# Mutations in a nanobody against a bacterial cupin domain

The target was a bacterial (S)-ureidoglycine aminohydrolase cupin domain-containing protein: MAISVTSACPQSTINELGIRQWPIWTCEASTFPWTYAEQETCLLLEGEVTVKPEGGKPVRFGAGDLVVFPAGMSCIWEVHQAVRKHYRFG

The starting nanobody was: QLQLVESGGGLVQAGGSLRLSCTASGSIRNLGWFRQGPGKEREFVAVIFWVTGGTYYVDSVKGRFTISRDNAKNTLYLQMNSLKSEDTAVYYCAAIENIGHDGLYYWGKGTRVTVSS

In silico complex, binder last:
Amino acid sequence: MAISVTSACPQSTINELGIRQWPIWTCEASTFPWTYAEQETCLLLEGEVTVKPEGGKPVRFGAGDLVVFPAGMSCIWEVHQAVRKHYRFG
Amino acid sequence: QLQLVESGGGLVQAGGSLRLSCTASGSIRNLGWFRQGPGKEREFVAVIFWVTGGTYYVDSVKGRFTISRDNAKNTLYLQMNSLKSEDTAVYYCAAIENIGHDGLYYWGKGTRVTVSS
């Protein structure tokens, strides 16, 4: 339902989910709108971001964090420091 | 086959107003405005979300600009009030489609807004 952040995601979780095999996405500092057609799970390797869901409170996260974005959410991404992350949809 | 055509730009005195229009041909999507000032990168200005009709504005234009759409005419508007010299830019209409992380942006050709002192 809401954005979920696991700060400093444990290595055991990374191993269990096979996150290192997920594709990589990068993004320079910027601001852009986004709408999720499906859930995204991602592990930030680098960066600092605030995501502002429509009608919800902003959520800030950075390197080391595992973040889950719910399907159907419209939001604004504010990338403060360039992002590199593993991600998976579904 | 999605085409975006902007209009309504021009020369205006500081403190003045302009209304930009963008006519879209094709499927309705999240629609927004971006702008590129002299010597700057293109930056986000405002968006209207398709599903909710909700809007978002960057802080520098909040309270001065209003984004709206007319679904019957498939037209996006940007009402720009209390214009400042820093609003001088080429304004681009954008349709935003998110497929995975490819982030498909469809851009118009832009319309120039010049705000003089």

The site lay mostly on β-strands. Binder F44, V47, F49 and I96 gathered around target P33, while binder N30 and N98 hydrogen-bonded to target T35. On one flank, binder T52 met target E54, and binder Y56 met target K52, I76 and E78. On the other, binder H101 sat against target W25, Y87 and F89.

Numbering is sequential along each chain and follows no antibody scheme. All structures and outcomes here were computed, not measured. Each variant was made from the best design so far, called the parent.

## N30R + N98K + Y105V

The predicted affinity of N30R + N98K + Y105V came out far behind the starting design's. Both asparagines had hydrogen-bonded to target T35, with N98 also resting on target W34, while Y105 only grazed target F32 and P33. The variant could not be placed reliably. Long cationic side chains may have fitted poorly where short amides had served, but no single mutation could be blamed.

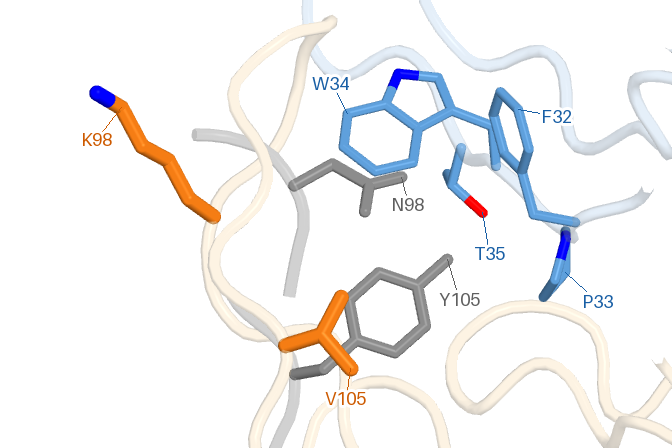
N98K and Y105V beside target F32, P33, W34 and T35, with old side chains gray, new ones orange and target residues blue. Each close-up shows one of several predicted models, with close polar atoms joined by dashes; only those that persist from model to model count as bonds in the text.

## N30D + F49Y

N30D + F49Y left the modelled binder about as sticky as before, and the parent stayed. Aspartate kept the hydrogen bond to target T35. Tyrosine gave up the phenylalanine's packing against target P33 and C75 but bonded to the C75 backbone, and binder Y105 gained a bond to the P33 backbone. These exchanges may have roughly cancelled.

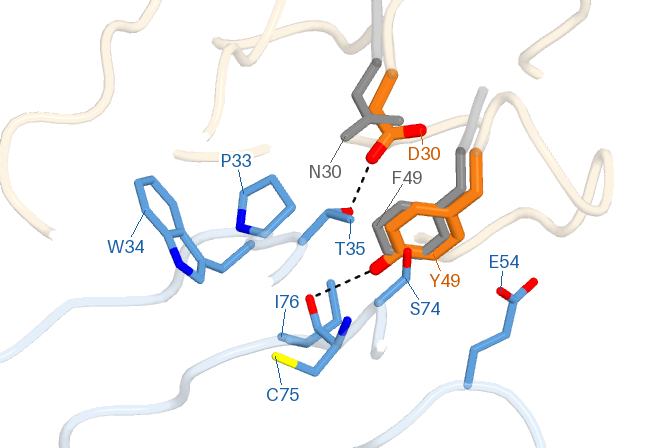
F49Y and N30D with target P33, T35, E54, S74 and C75.

## G54Y + Y56I + I96F

Built from the same parent, G54Y + Y56I + I96F was predicted to bind much more weakly. No dependable pose emerged. Isoleucine could not supply Y56's hydrogen bonds to target K52 and E78, and the new rings may have crowded target E54 and P33, where the glycine and I96 had sat.

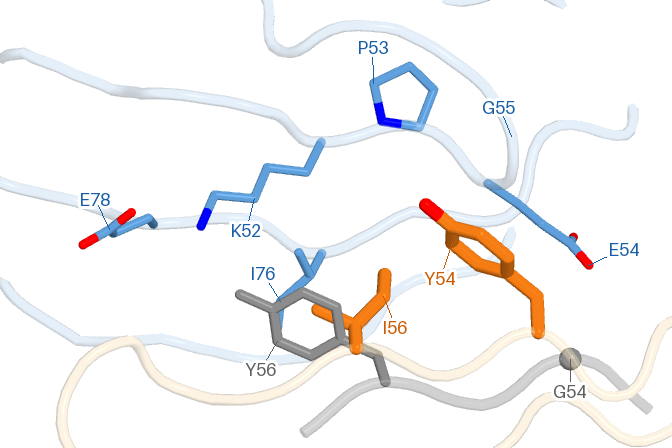
Y56I and G54Y near target K52, E54, I76 and E78.

## Y56E + H101Y

For computed complex formation, Y56E + H101Y meant a loss. Y101 kept the histidine's partners, including hydrogen bonds to target E40 and K85, and added packing on target W34 and E40. E56 still touched target I76 but lost K52 and E78, making it the likelier culprit, although neither mutation was tried alone.

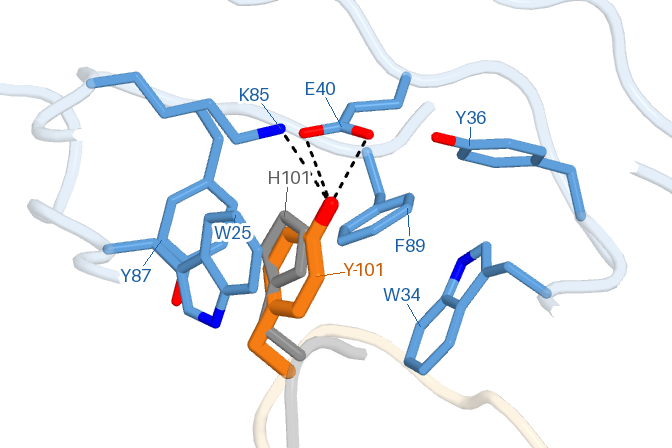
H101Y among target W25, W34, E40, K85, Y87 and F89.

## F49W + G103R

Set against the parent, F49W + G103R came out ahead in predicted affinity and was carried forward. The larger indole kept the contacts with target P33, E54, S74 and C75 and extended to W34 and T35. Where glycine had only brushed target W34, arginine lay against both that ring and target F32. A hydrogen bond to target T35 passed from binder N30 to N98. Both mutations plausibly helped by covering more of the strand surface.

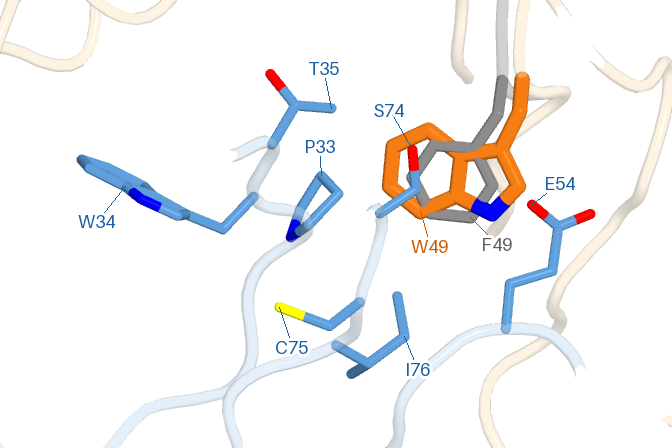
F49W with target P33, W34, T35, E54, S74 and C75.

## N98S + H101A + D102S

N98S + H101A + D102S made the binder stickier in the prediction, giving a new parent. S98 preserved the contact with target W34 and the bond to the T35 backbone, but dropped a second bond to T35. A101 gave up target E40, K85 and F89, stayed against Y87, and bonded to target W25 through its own backbone. Position 102 remained at the fringe of target W34. With more contacts lost than made, the interface did not explain the gain.

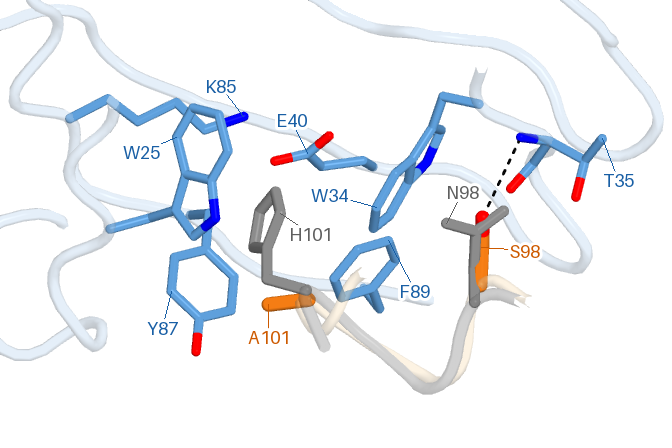
H101A and N98S with target W25, W34, T35, E40, K85 and Y87.

## W49Y

The W49Y variant of this new parent was by far the weaker predicted binder. Tyrosine kept target E54 and S74 and bonded to the C75 backbone, but lost the indole's packing on P33, T35 and C75. Binder N30 also regained its bond to target T35. Broad ring contact apparently mattered more here than added hydrogen bonds.

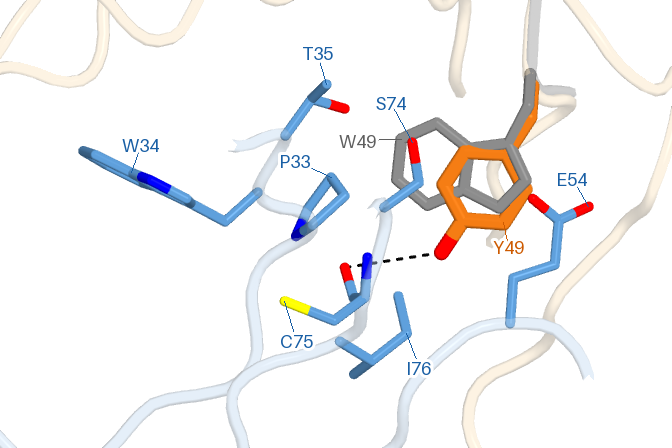
W49Y beside target P33, T35, E54, S74 and C75.

## N30T + W49Q + Y56F

N30T + W49Q + Y56F brought a large loss in modelled binding. Of the tryptophan's partners, glutamine retained only target S74. F56, lacking a hydroxyl, lost target K52 and lay against P53, E54, C75 and I76, while position 30 stayed marginal. Given the W49Y result, removing the indole probably accounted for much of the damage.

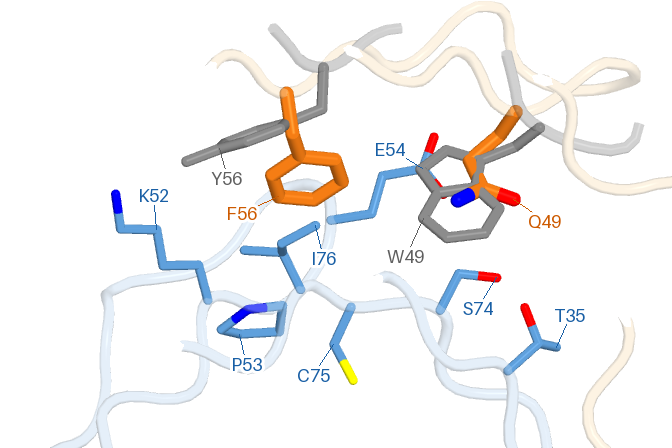
Y56F and W49Q with target K52, P53, E54, S74, C75 and I76.

## S102L

The computed affinity of S102L came out ahead of the parent's, and the mutation was kept. Leucine, like serine, scarcely reached target W34, although binder W49 picked up a contact with target I76. The local contacts offered no explanation; an indirect effect on the binder's loop was possible.

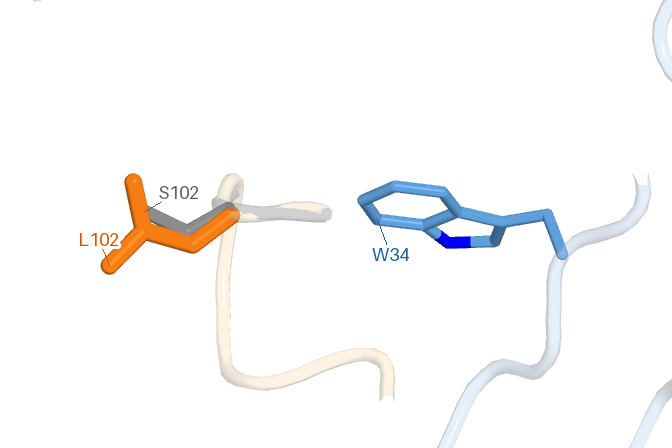
S102L near target W34.

## R103Y

R103Y was predicted to make the binder far less sticky. Tyrosine kept target W34 but exchanged F32 for W25. Binder F34, I96 and A101 gained contacts with target P33, W34 and F89, respectively, while binder W49 lost target I76. Arginine's long chain and flat, charged tip may have suited the target's F32 and W34 rings better than another aromatic did.

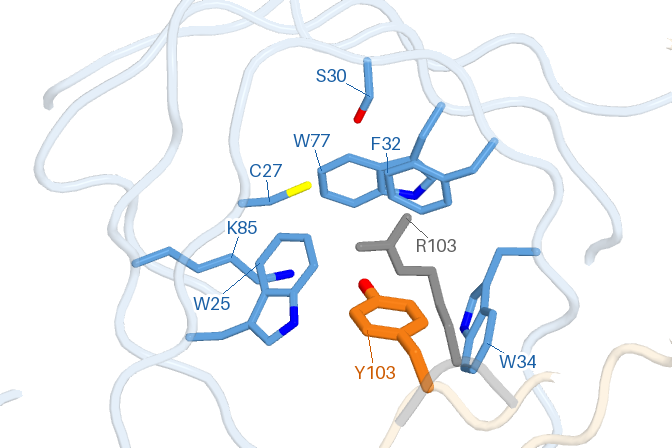
R103Y among target W25, F32 and W34.

## W49Y + G54R + S98L

W49Y + G54R + S98L gave a variant expected to bind far more weakly than its parent. It had no trustworthy pose. W49Y had already been costly alone. Arginine beside target E54, and leucine where serine had bonded to the target T35 backbone, may have added strain.

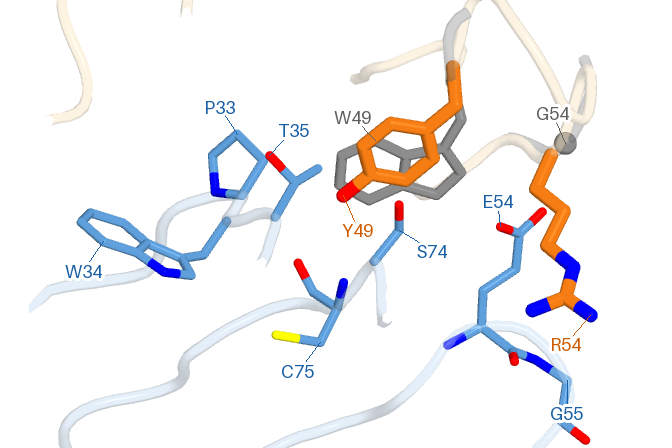
W49Y and G54R, with the variant laid onto the parent's pose, near target P33, E54, S74 and C75.

## L102R

L102R made no appreciable difference to predicted complex formation, so leucine stayed. Both side chains merely skimmed target W34. That a charged residue served about as well suggested that leucine's advantage over serine was not simply hydrophobic burial.

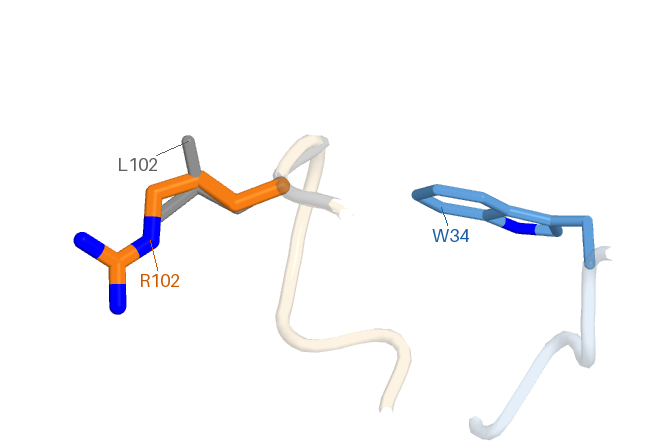
L102R near target W34.

## R103I

In modelled affinity, R103I fell far behind the parent. The short, branched side chain touched target W34 but not F32. Binder W49 again lost target I76, and new contacts from binder F34 and Y105 to target P33 did not compensate. Like tyrosine, isoleucine removed both the positive charge and the F32 contact, and either could have mattered.

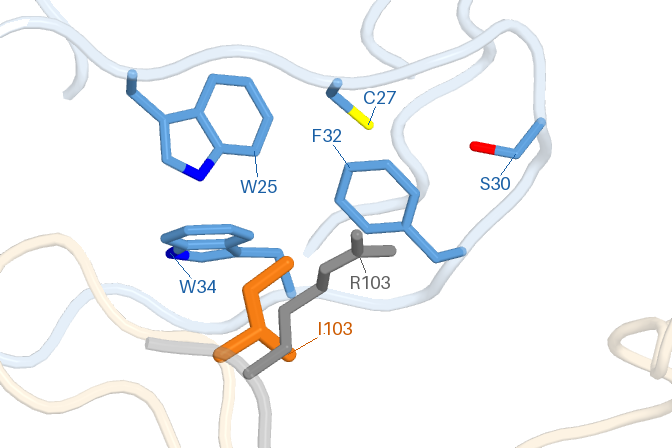
R103I with target W25, F32 and W34.

## L102D

L102D left the binder less sticky in the prediction. Aspartate hardly met target W34, just like leucine. Binder W49 lost target I76, while binder F34 and Y105 gained contacts with target P33. Since arginine was tolerated and serine also trailed leucine, this position may have favored longer side chains, with negative charge a possible further cost.

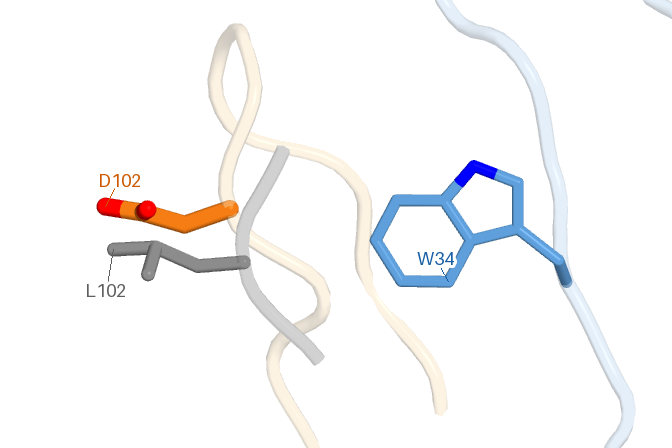
L102D near target W34.

## N30G + S98G + R103W

Built on the same parent, N30G + S98G + R103W was a much weaker binder by prediction. The pose shifted, and neither glycine held a steady contact, so position 98's bond to the target T35 backbone disappeared. W103 left target F32 and spread over W34, T35, Y36, A37 and F89. Binder W49 lost target I76, and binder A101 lost target Y87. The bulky ring, a looser loop or both may have unseated the nanobody.

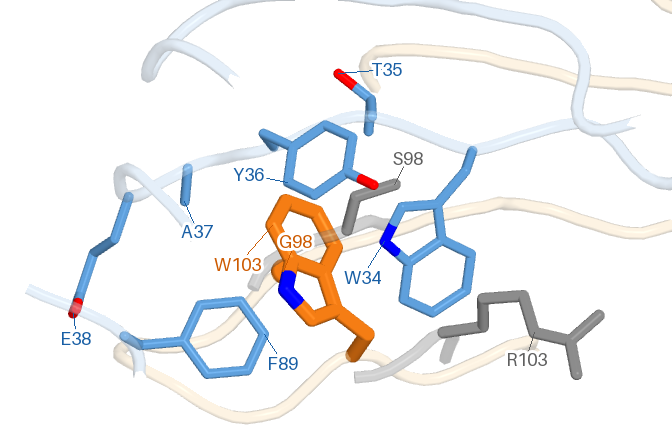
R103W and S98G, with the parent laid onto the new pose, beside target W34, T35, Y36, A37 and F89.

## S98N

S98N brought a gain in computed binding and was carried forward, restoring the starting residue. Both side chains rested on target W34 and bonded to the T35 backbone, so the contacts did not distinguish them; the longer amide may have had better geometry. The result suggested that the earlier gain from N98S + H101A + D102S had come from one or both of the other mutations.

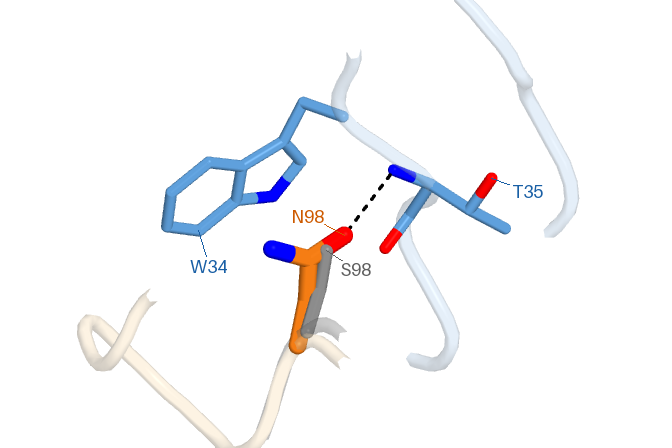
S98N beside target W34 and T35.

## V47M + T52N + Y56I

The predicted affinity of V47M + T52N + Y56I came out far below the parent's. V47 had rested on target P33, T52 had bonded to target E54, and Y56 had engaged target K52 and I76. As with the other variant containing Y56I, no convincing pose was found, which cast suspicion on that mutation without isolating it.

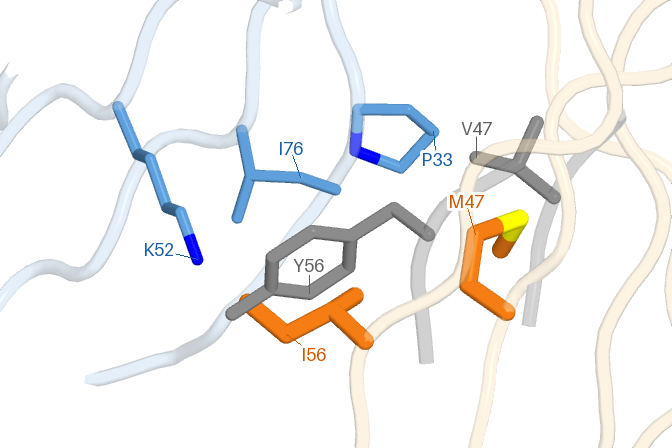
Y56I and V47M with target P33, K52 and I76.

## The best design and what the target favored

The best design carried F49W + H101A + D102L + G103R. It had a confidently modelled interface and was predicted to bind far better than the start.

Its sequence was: QLQLVESGGGLVQAGGSLRLSCTASGSIRNLGWFRQGPGKEREFVAVIWWVTGGTYYVDSVKGRFTISRDNAKNTLYLQMNSLKSEDTAVYYCAAIENIGALRLYYWGKGTRVTVSS

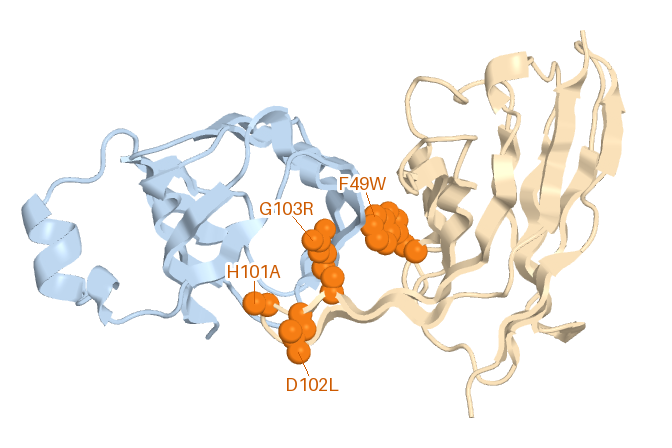
The final complex, with the target pale blue, the binder pale orange and side chains that differ from the start as orange spheres.

The predictions favored broad coverage of the target strand from F32 to T35. The clearest preferences were tryptophan at binder position 49, spanning target P33, E54 and S74 to I76, and arginine at binder position 103, against target F32 and W34. In the binder's loop, asparagine did best at 98, bonding to the target T35 backbone. Alanine sufficed at 101, and leucine or arginine suited the peripheral position 102.

Binder F44, V47 and I96 supplied hydrophobic packing around target P33, while binder N30, T52 and Y56 hydrogen-bonded to target T35, E54 and K52, respectively. None of these was mutated alone, although every variant that replaced Y56 fared worse.

The predictions argued against shrinking binder W49, replacing R103 with an aromatic or branched residue, and placing serine or aspartate at 102. New contacts elsewhere did not make up for losing either W49 or R103.